Fitting a nanobody to a MoaD/ThiS family protein

A surface that mixes oily side chains with charged ones sets a binder a chemical problem: it has to cover the first kind without stranding the second away from water. The site studied here, on a MoaD/ThiS family protein from Gammaproteobacteria, had that mixture, with leucines and a tryptophan on strands, aromatic rings and a lysine on loops, and an arginine on a helix. All structures and outcomes here were computed, not measured.

Target sequence: MIPRPVEITVKLFATLRDFLPEDAKFHAFKVEVSADDSPQEVLDRFNVPRAMSHLVLLNGVYLSLTEREKALFRDGDTLSVWPPVAGG

Starting nanobody: QVQLQESGGGLVQAGGSLRLSCAASGSISYIFLWDWDRQAPGKQRELVATIDFDGTPEYADSVKGRFTISRDNAKNTVYLQMNSLKPEDTAVYYCNAEIFSSSRRLVDYWGQGTQVTVSS

Modelled complex:
Amino acid sequence: MIPRPVEITVKLFATLRDFLPEDAKFHAFKVEVSADDSPQEVLDRFNVPRAMSHLVLLNGVYLSLTEREKALFRDGDTLSVWPPVAGG
Amino acid sequence: QVQLQESGGGLVQAGGSLRLSCAASGSISYIFLWDWDRQAPGKQRELVATIDFDGTPEYADSVKGRFTISRDNAKNTVYLQMNSLKPEDTAVYYCNAEIFSSSRRLVDYWGQGTQVTVSS
Repeated sequence: MIPRPVEITVKLFATLRDFLPEDAKFHAFKVEVSADDSPQEVLDRFNVPRAMSHLVLLNGVYLSLTEREKALFRDGDTLSVWPPVAGG
Repeated sequence: QVQLQESGGGLVQAGGSLRLSCAASGSISYIFLWDWDRQAPGKQRELVATIDFDGTPEYADSVKGRFTISRDNAKNTVYLQMNSLKPEDTAVYYCNAEIFSSSRRLVDYWGQGTQVTVSS
């Protein structure tokens, strides 16, 4: 049995716009994920380089490297990612 | 504490232009994103334009080609140049800034809004 999906919004800013799917609008796209997925697994699925995942926010709240590996999603959540400001 | 103040609204004939400004004041660390939203009477608030911290803009389809968003980081100010205005653009326009606080939270700050009225 496939884990029950939830729908989240993913927002990718600045140079991370290169990883947005073609139907994205205003840095954002909706995606179905498993409630068991971690933020890091979802970003990996969209080929967002871990080195570019500098600031990762769930519903506006910063996620540490450890928190990004946990199953945290609820339906309607927003995951937002910014790259390093200096362009790394 | 951050406060946003819009200005530049008013009454204009269809086909005319207006330039909205929104200045942020207070304890401002870094503004990641500026938005302009609008809300017409009886309608839901809609996102009109956004500008990322690297200056990359994006627009709603209804305003693309007519509106231009820009930012002046030295003045902590965002602008919306509105050309070729239509009666359908009549709304209260709100600016929004997303600022990362020391409490590890991205905080949205909103202005009080400025009325734009486009007569036919």

Numbering runs sequentially along each chain, not by an antibody scheme. Each variant was built on and compared with the best so far, called the working design. At first this was the starting nanobody, which could not be placed reliably on the target.

Changing Asp54 to Asn, in the nanobody's CDR2 loop, was predicted to make it stick less tightly. The substitution removed a charge while keeping the shape, but with neither version reliably placed, no contact could explain the loss.

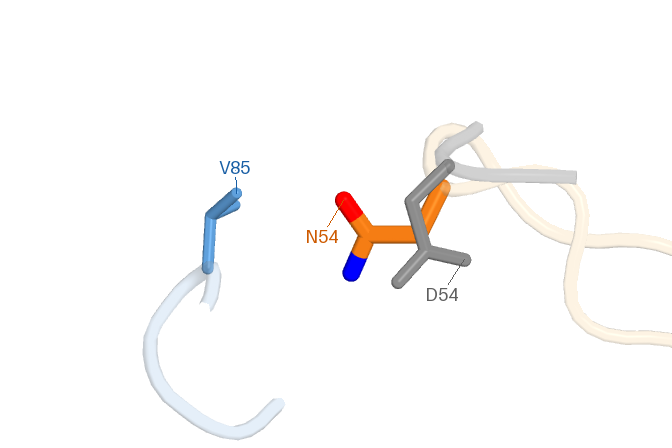
Asp54 to Asn near target Val85, with the old binder laid onto the new pose; in close-ups the old side chain is gray, the new one orange and target residues blue. In every panel, a dashed line is a polar contact in that particular model; the text follows the consensus of the predictions, so the two can differ.

Asp54 to Glu with Glu58 to Tyr, both in CDR2, destabilized the modelled complex. One acid grew longer and another gave way to a ring, but the binding geometry remained uncertain.

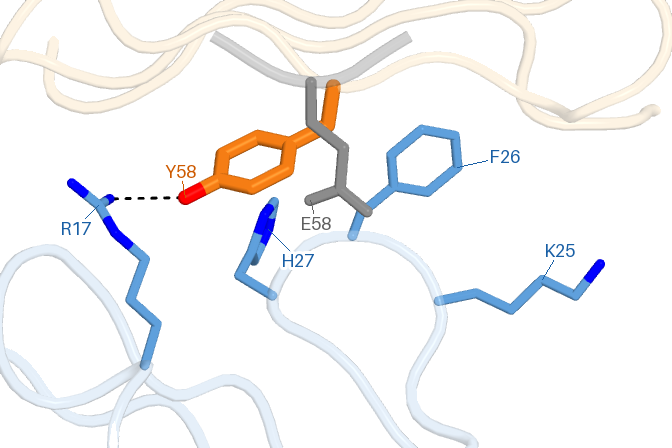
Glu58 to Tyr, with target Arg17, Lys25, Phe26 and His27.

As far as predicted binding went, Tyr30 to Leu in CDR1 with Asp52 to Tyr in CDR2 was detrimental. Again there was no dependable structure to show why.

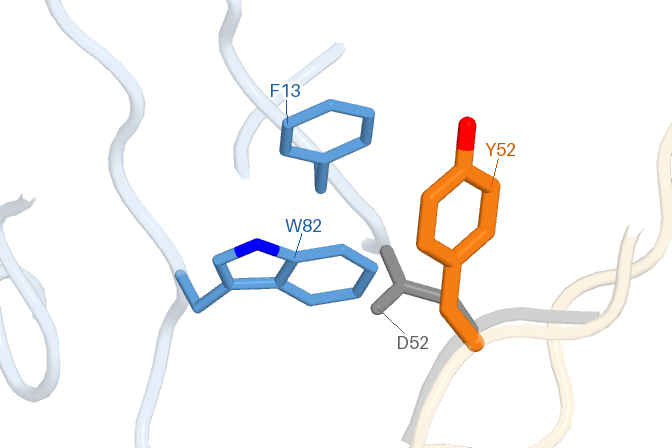
Asp52 to Tyr near target Phe13 and Trp82, with the old binder laid onto the new pose.

For Leu33 to Lys in CDR1, the computed consequence was a loss of binding. A charge replaced a hydrocarbon, though its surroundings were too uncertain to interpret.

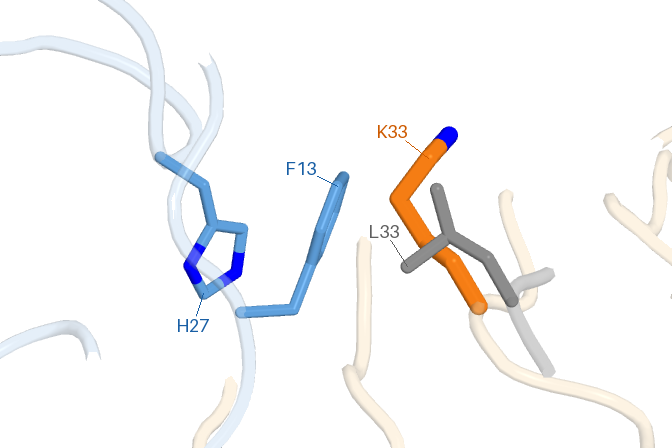
Leu33 to Lys, with target Phe13 and His27.

Leu106 to Ile in CDR3 was predicted to leave the nanobody sticking about as before. Moving the side chain's branch point did not settle its placement, and the starting sequence remained the working design.

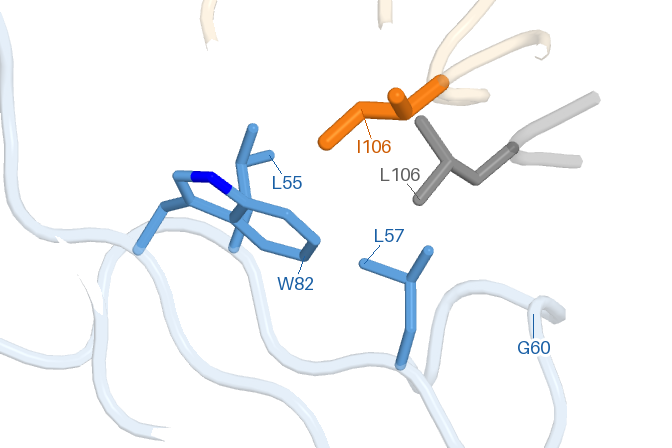
Leu106 to Ile, with target Leu55, Leu57, Gly60 and Trp82.

Glu58 to Asp in CDR2 stabilized the modelled complex and was carried forward. The nanobody now had a well-defined position, in which Asp58 formed a salt bridge with target Lys25, lay against target Phe26 and hydrogen-bonded to that residue's backbone. Both acids carry the same charge, so the shorter reach of aspartate probably put the carboxylate where this loop could use it.

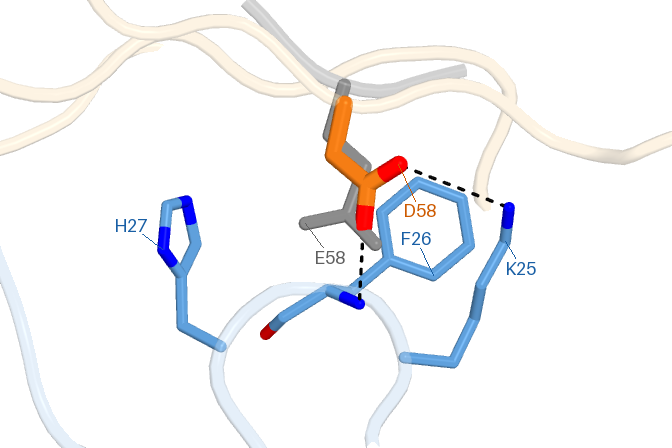
Glu58 to Asp, with target Lys25, Phe26 and His27.

For predicted binding, Phe32 to Tyr in CDR1 was beneficial, and it was kept. Either ring rested on target Leu55 and Trp82, while the nanobody's Phe53 gained contact with target Pro83. The added hydroxyl had no evident partner, so the benefit may have come from a small shift in fit.

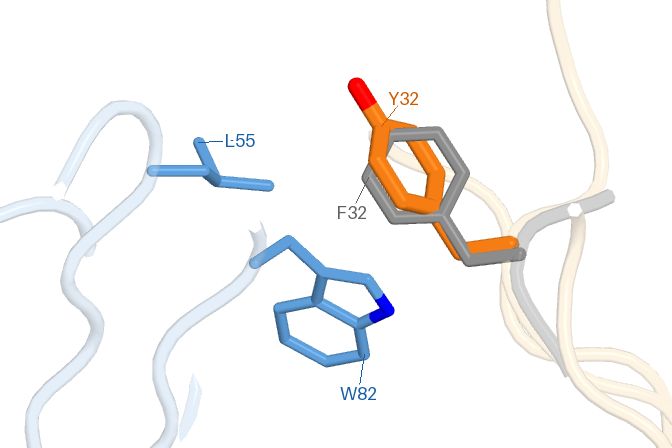
Phe32 to Tyr, with target Leu55 and Trp82.

Pairing Tyr32 to Gln with Asp52 to Glu brought a predicted loss. Gln32 gave up target Leu55 and only grazed Trp82 and Val85. Glu52 kept the hydrogen bond to the backbone of target Ala14 and added a salt bridge to Arg17, a hydrogen bond to His27 and contact with Phe13. However, the nanobody's Phe53 came away from target Ala14, Trp82 and Pro83. The new polar bonds apparently could not repay the lost hydrophobic contact.

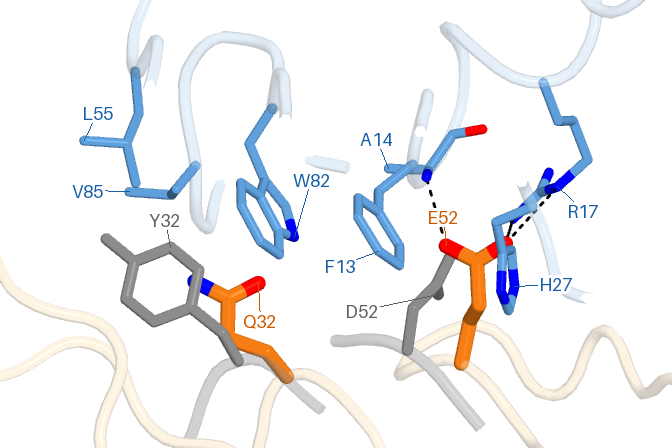
Asp52 to Glu and Tyr32 to Gln, with target Ala14, Arg17, His27, Leu55 and Trp82.

Tyr32 to Met with Leu33 to Ile was predicted to make the nanobody stick more tightly, and both entered the working design. Met32 held target Trp82 but not Leu55, and Ile33 met target Phe13 as leucine had. In CDR3, Phe100 and Arg105 gained contact with target Leu57 and Val61 respectively, while Arg104 lost a hydrogen bond to target Tyr62 and a salt bridge to Glu67. Better nonpolar fit may have outweighed those losses, though neither substitution could be credited alone.

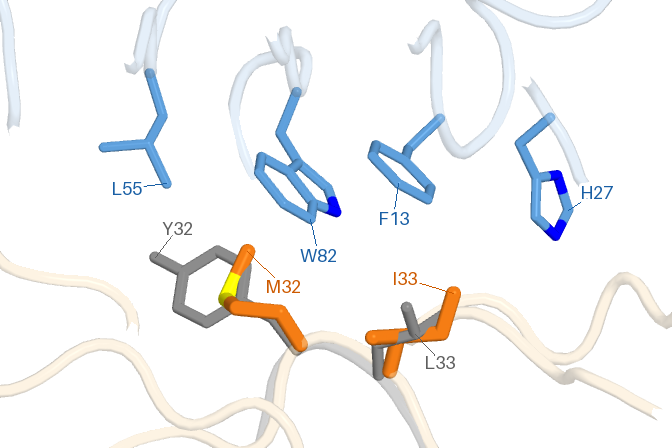
Tyr32 to Met and Leu33 to Ile, with target Phe13, His27, Leu55 and Trp82.

Ile33 to Tyr, together with Phe100 to Leu in CDR3, destabilized the computed complex. Tyr33 reached target Trp82 as well as Phe13, whereas the smaller Leu100 kept target Leu55 but lost Leu57. Either crowding by the new ring or thinner coverage of the leucines could have been responsible.

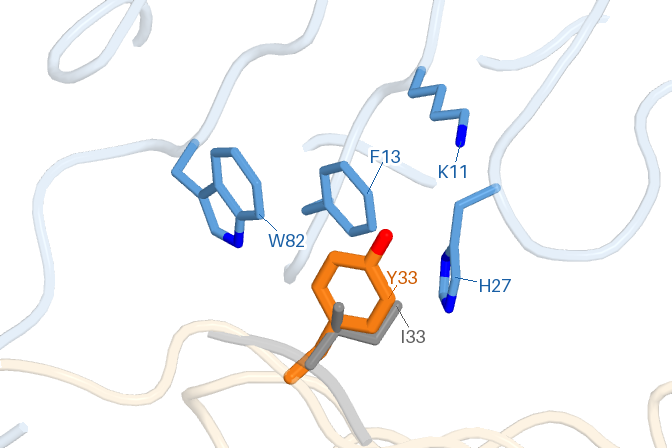
Ile33 to Tyr, with target Lys11, Phe13, His27 and Trp82.

In terms of expected binding, Asp54 to Tyr with Phe100 to Leu was detrimental. Tyr54 stayed on target Ala14, spread onto Pro83 and Val85, and hydrogen-bonded to the backbone of Pro83 and Pro84, while the nanobody's Thr56 picked up target His27. But the salt bridge from position 54 to target Arg17 disappeared, and Leu100 left target Leu57 and hardly reached Leu55. A well-connected new side chain did not guarantee a better variant.

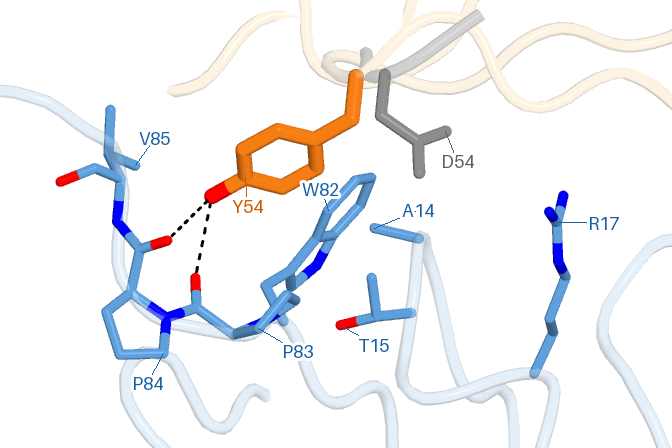
Asp54 to Tyr, with target Ala14, Arg17, Pro83, Pro84 and Val85.

Tyr30 to Arg in CDR1 with Phe53 to Ser in CDR2 produced a predicted gain, and both were retained. Tyr30 had made no lasting contact, and Arg30 merely brushed target Val85. Ser53 exchanged the ring's contact with Val85 for a hydrogen bond to target Trp82, whose indole NH can donate to a hydroxyl. That bond seemed the likelier cause, although the substitutions were not tested separately.

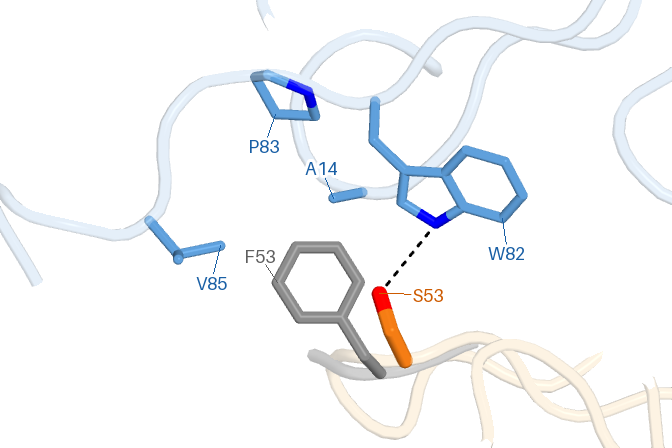
Phe53 to Ser, with target Ala14, Trp82, Pro83 and Val85.

A variant combining Asp54 to Ala, Thr56 to Val, Phe100 to Leu and Val107 to Ile was predicted to stick more tightly, and it became the working design. Ala54 kept target Ala14 but surrendered the Arg17 salt bridge. Val56, in CDR2, lost threonine's hydrogen bond to Arg17, yet still leaned on that residue and also met target His27, hydrogen-bonding to it through its own backbone. Leu100 held target Leu55 without Leu57, and Ile107 in CDR3, like the valine before it, had no consistent partner. Polar bonds to Arg17 thus looked dispensable, perhaps because water could replace them. Leu100 had now appeared in both losses and a gain, leaving its own effect unresolved.

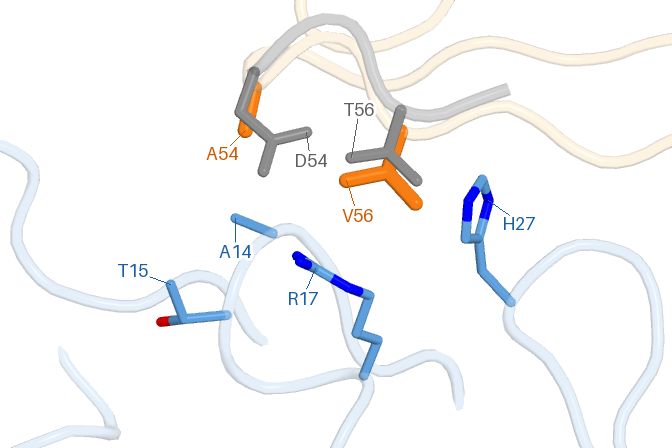
Thr56 to Val and Asp54 to Ala, with target Ala14, Thr15, Arg17 and His27.

Arg30 to Ser with Arg104 to Pro left the modelled complex about as stable, and the pair was not adopted. Neither residue at position 30 engaged the target steadily. In CDR3, Pro104 lay against target Tyr62 and shared a backbone-to-backbone hydrogen bond with it, just as Arg104 did in the working design. Proline has no backbone NH, so the bond presumably used its carbonyl.

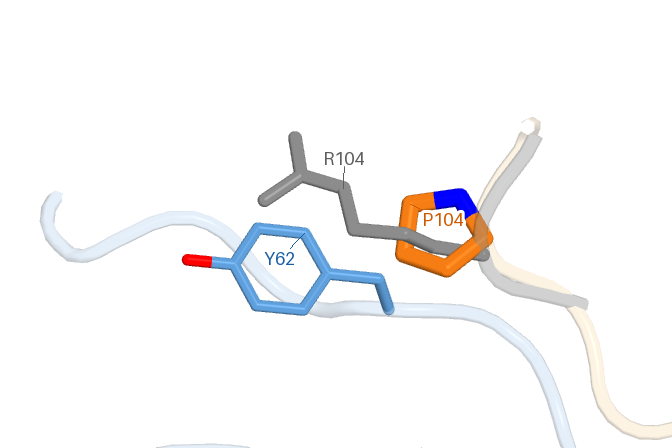
Arg104 to Pro, with target Tyr62.

Where predicted binding was concerned, Tyr59 to Asp in CDR2 with Leu100 to Gly was detrimental. Position 59 kept its backbone hydrogen bond to target Lys25, but glycine had no side chain to offer target Leu55. Uncovering that leucine was a plausible cause, though the new charge might also have mattered.

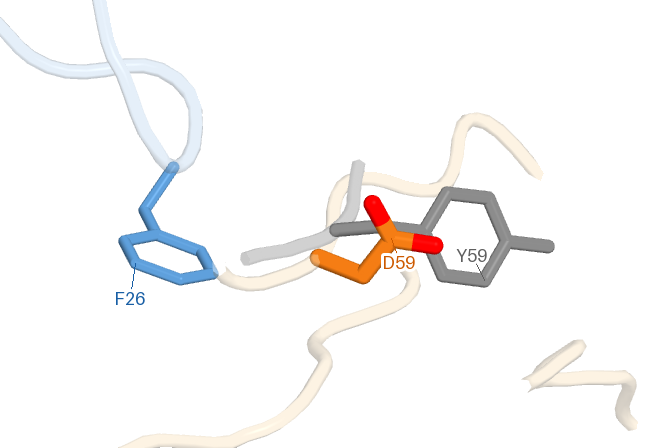
Tyr59 to Asp, with target Phe26.

For Arg30 to Ile, Met32 to Leu, Asp58 to Phe and Leu106 to Glu together, the computed consequence was a large loss. The nanobody could no longer be placed with confidence, so only the old contacts offered clues. Phe58 could not reproduce aspartate's salt bridge to target Lys25, and Glu106 put a charge where leucine had covered target Leu57 and Gly60. Replacing Met32 may also have disturbed the fit against target Trp82.

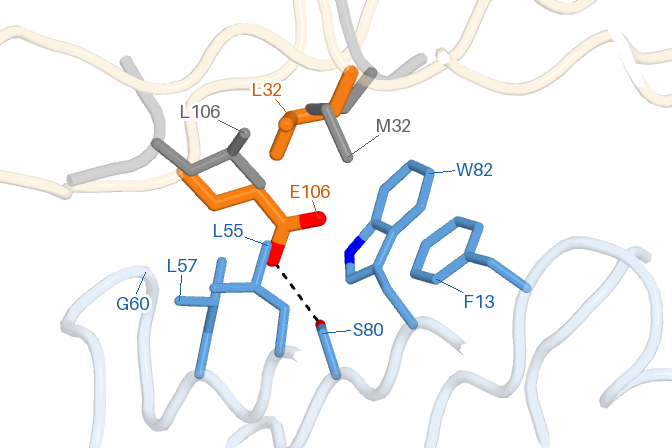
Leu106 to Glu and Met32 to Leu, with target Phe13, Leu55, Leu57, Gly60 and Trp82.

Asp52 to Ser, Asp58 to Glu, Tyr59 to Phe and Leu100 to Arg were together predicted to make the nanobody stick far less tightly, again with no reliable placement. The variant removed the acid that had met target Phe13 and the Ala14 backbone, restored the longer acid at position 58, and put a charge on the partner of target Leu55. Any of these could have contributed.

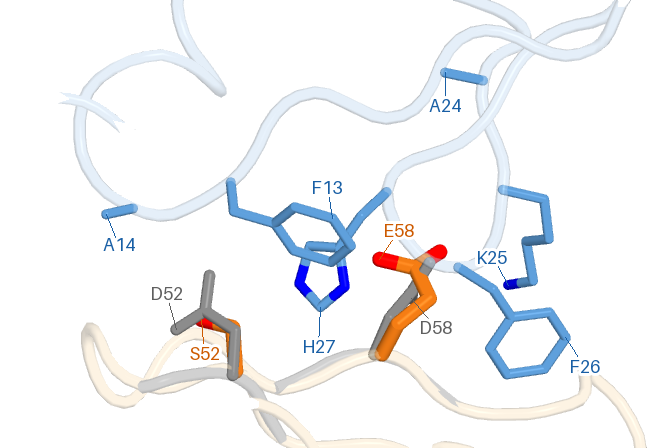
Asp58 to Glu and Asp52 to Ser near target Phe13, Ala14, Lys25 and Phe26, with the variant laid onto the earlier design's pose.

The best design overall carried Arg30, Met32, Ile33, Ser53, Ala54, Val56, Asp58, Leu100 and Ile107. It had a confidently modelled interface and was predicted to bind far better than the start.

Its sequence: QVQLQESGGGLVQAGGSLRLSCAASGSISRIMIWDWDRQAPGKQRELVATIDSAGVPDYADSVKGRFTISRDNAKNTVYLQMNSLKPEDTAVYYCNAEILSSSRRLIDYWGQGTQVTVSS

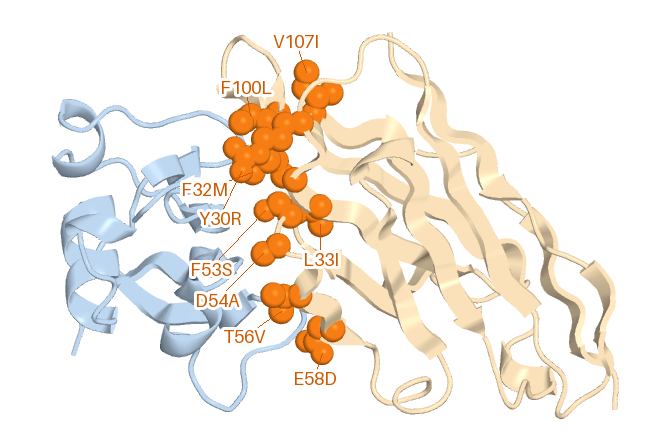
The whole final complex, with the target pale blue, the binder pale orange and side chains that differ from the start as orange spheres.

The predictions favored, most clearly, a short acid at nanobody position 58, facing target Lys25 and the Phe26 backbone. Around it, framework residues Leu47 and Asp61 met target Phe26 and Lys25 respectively. They also favored nonpolar cover for the target's oily surface: Met32 and Ile33 over Trp82 and Phe13, Leu100 on Leu55, and Leu106 on Leu57. In CDR2, the preferred set was compact, with Asp52 and Ser53 supplying hydrogen bonds and Ala54 and Val56 fitting against target Ala14, Arg17 and His27. Most of these preferences were inferred from combined substitutions.

Nanobody positions 59, 104 and 106 hydrogen-bonded through their backbones, while positions 30 and 107 made little contact. The predictions argued against lengthening or removing the acid at 58, against glycine at 100 or a charge at 100 or 106, and against giving up hydrophobic contact around target Trp82 in exchange for a salt bridge to Arg17.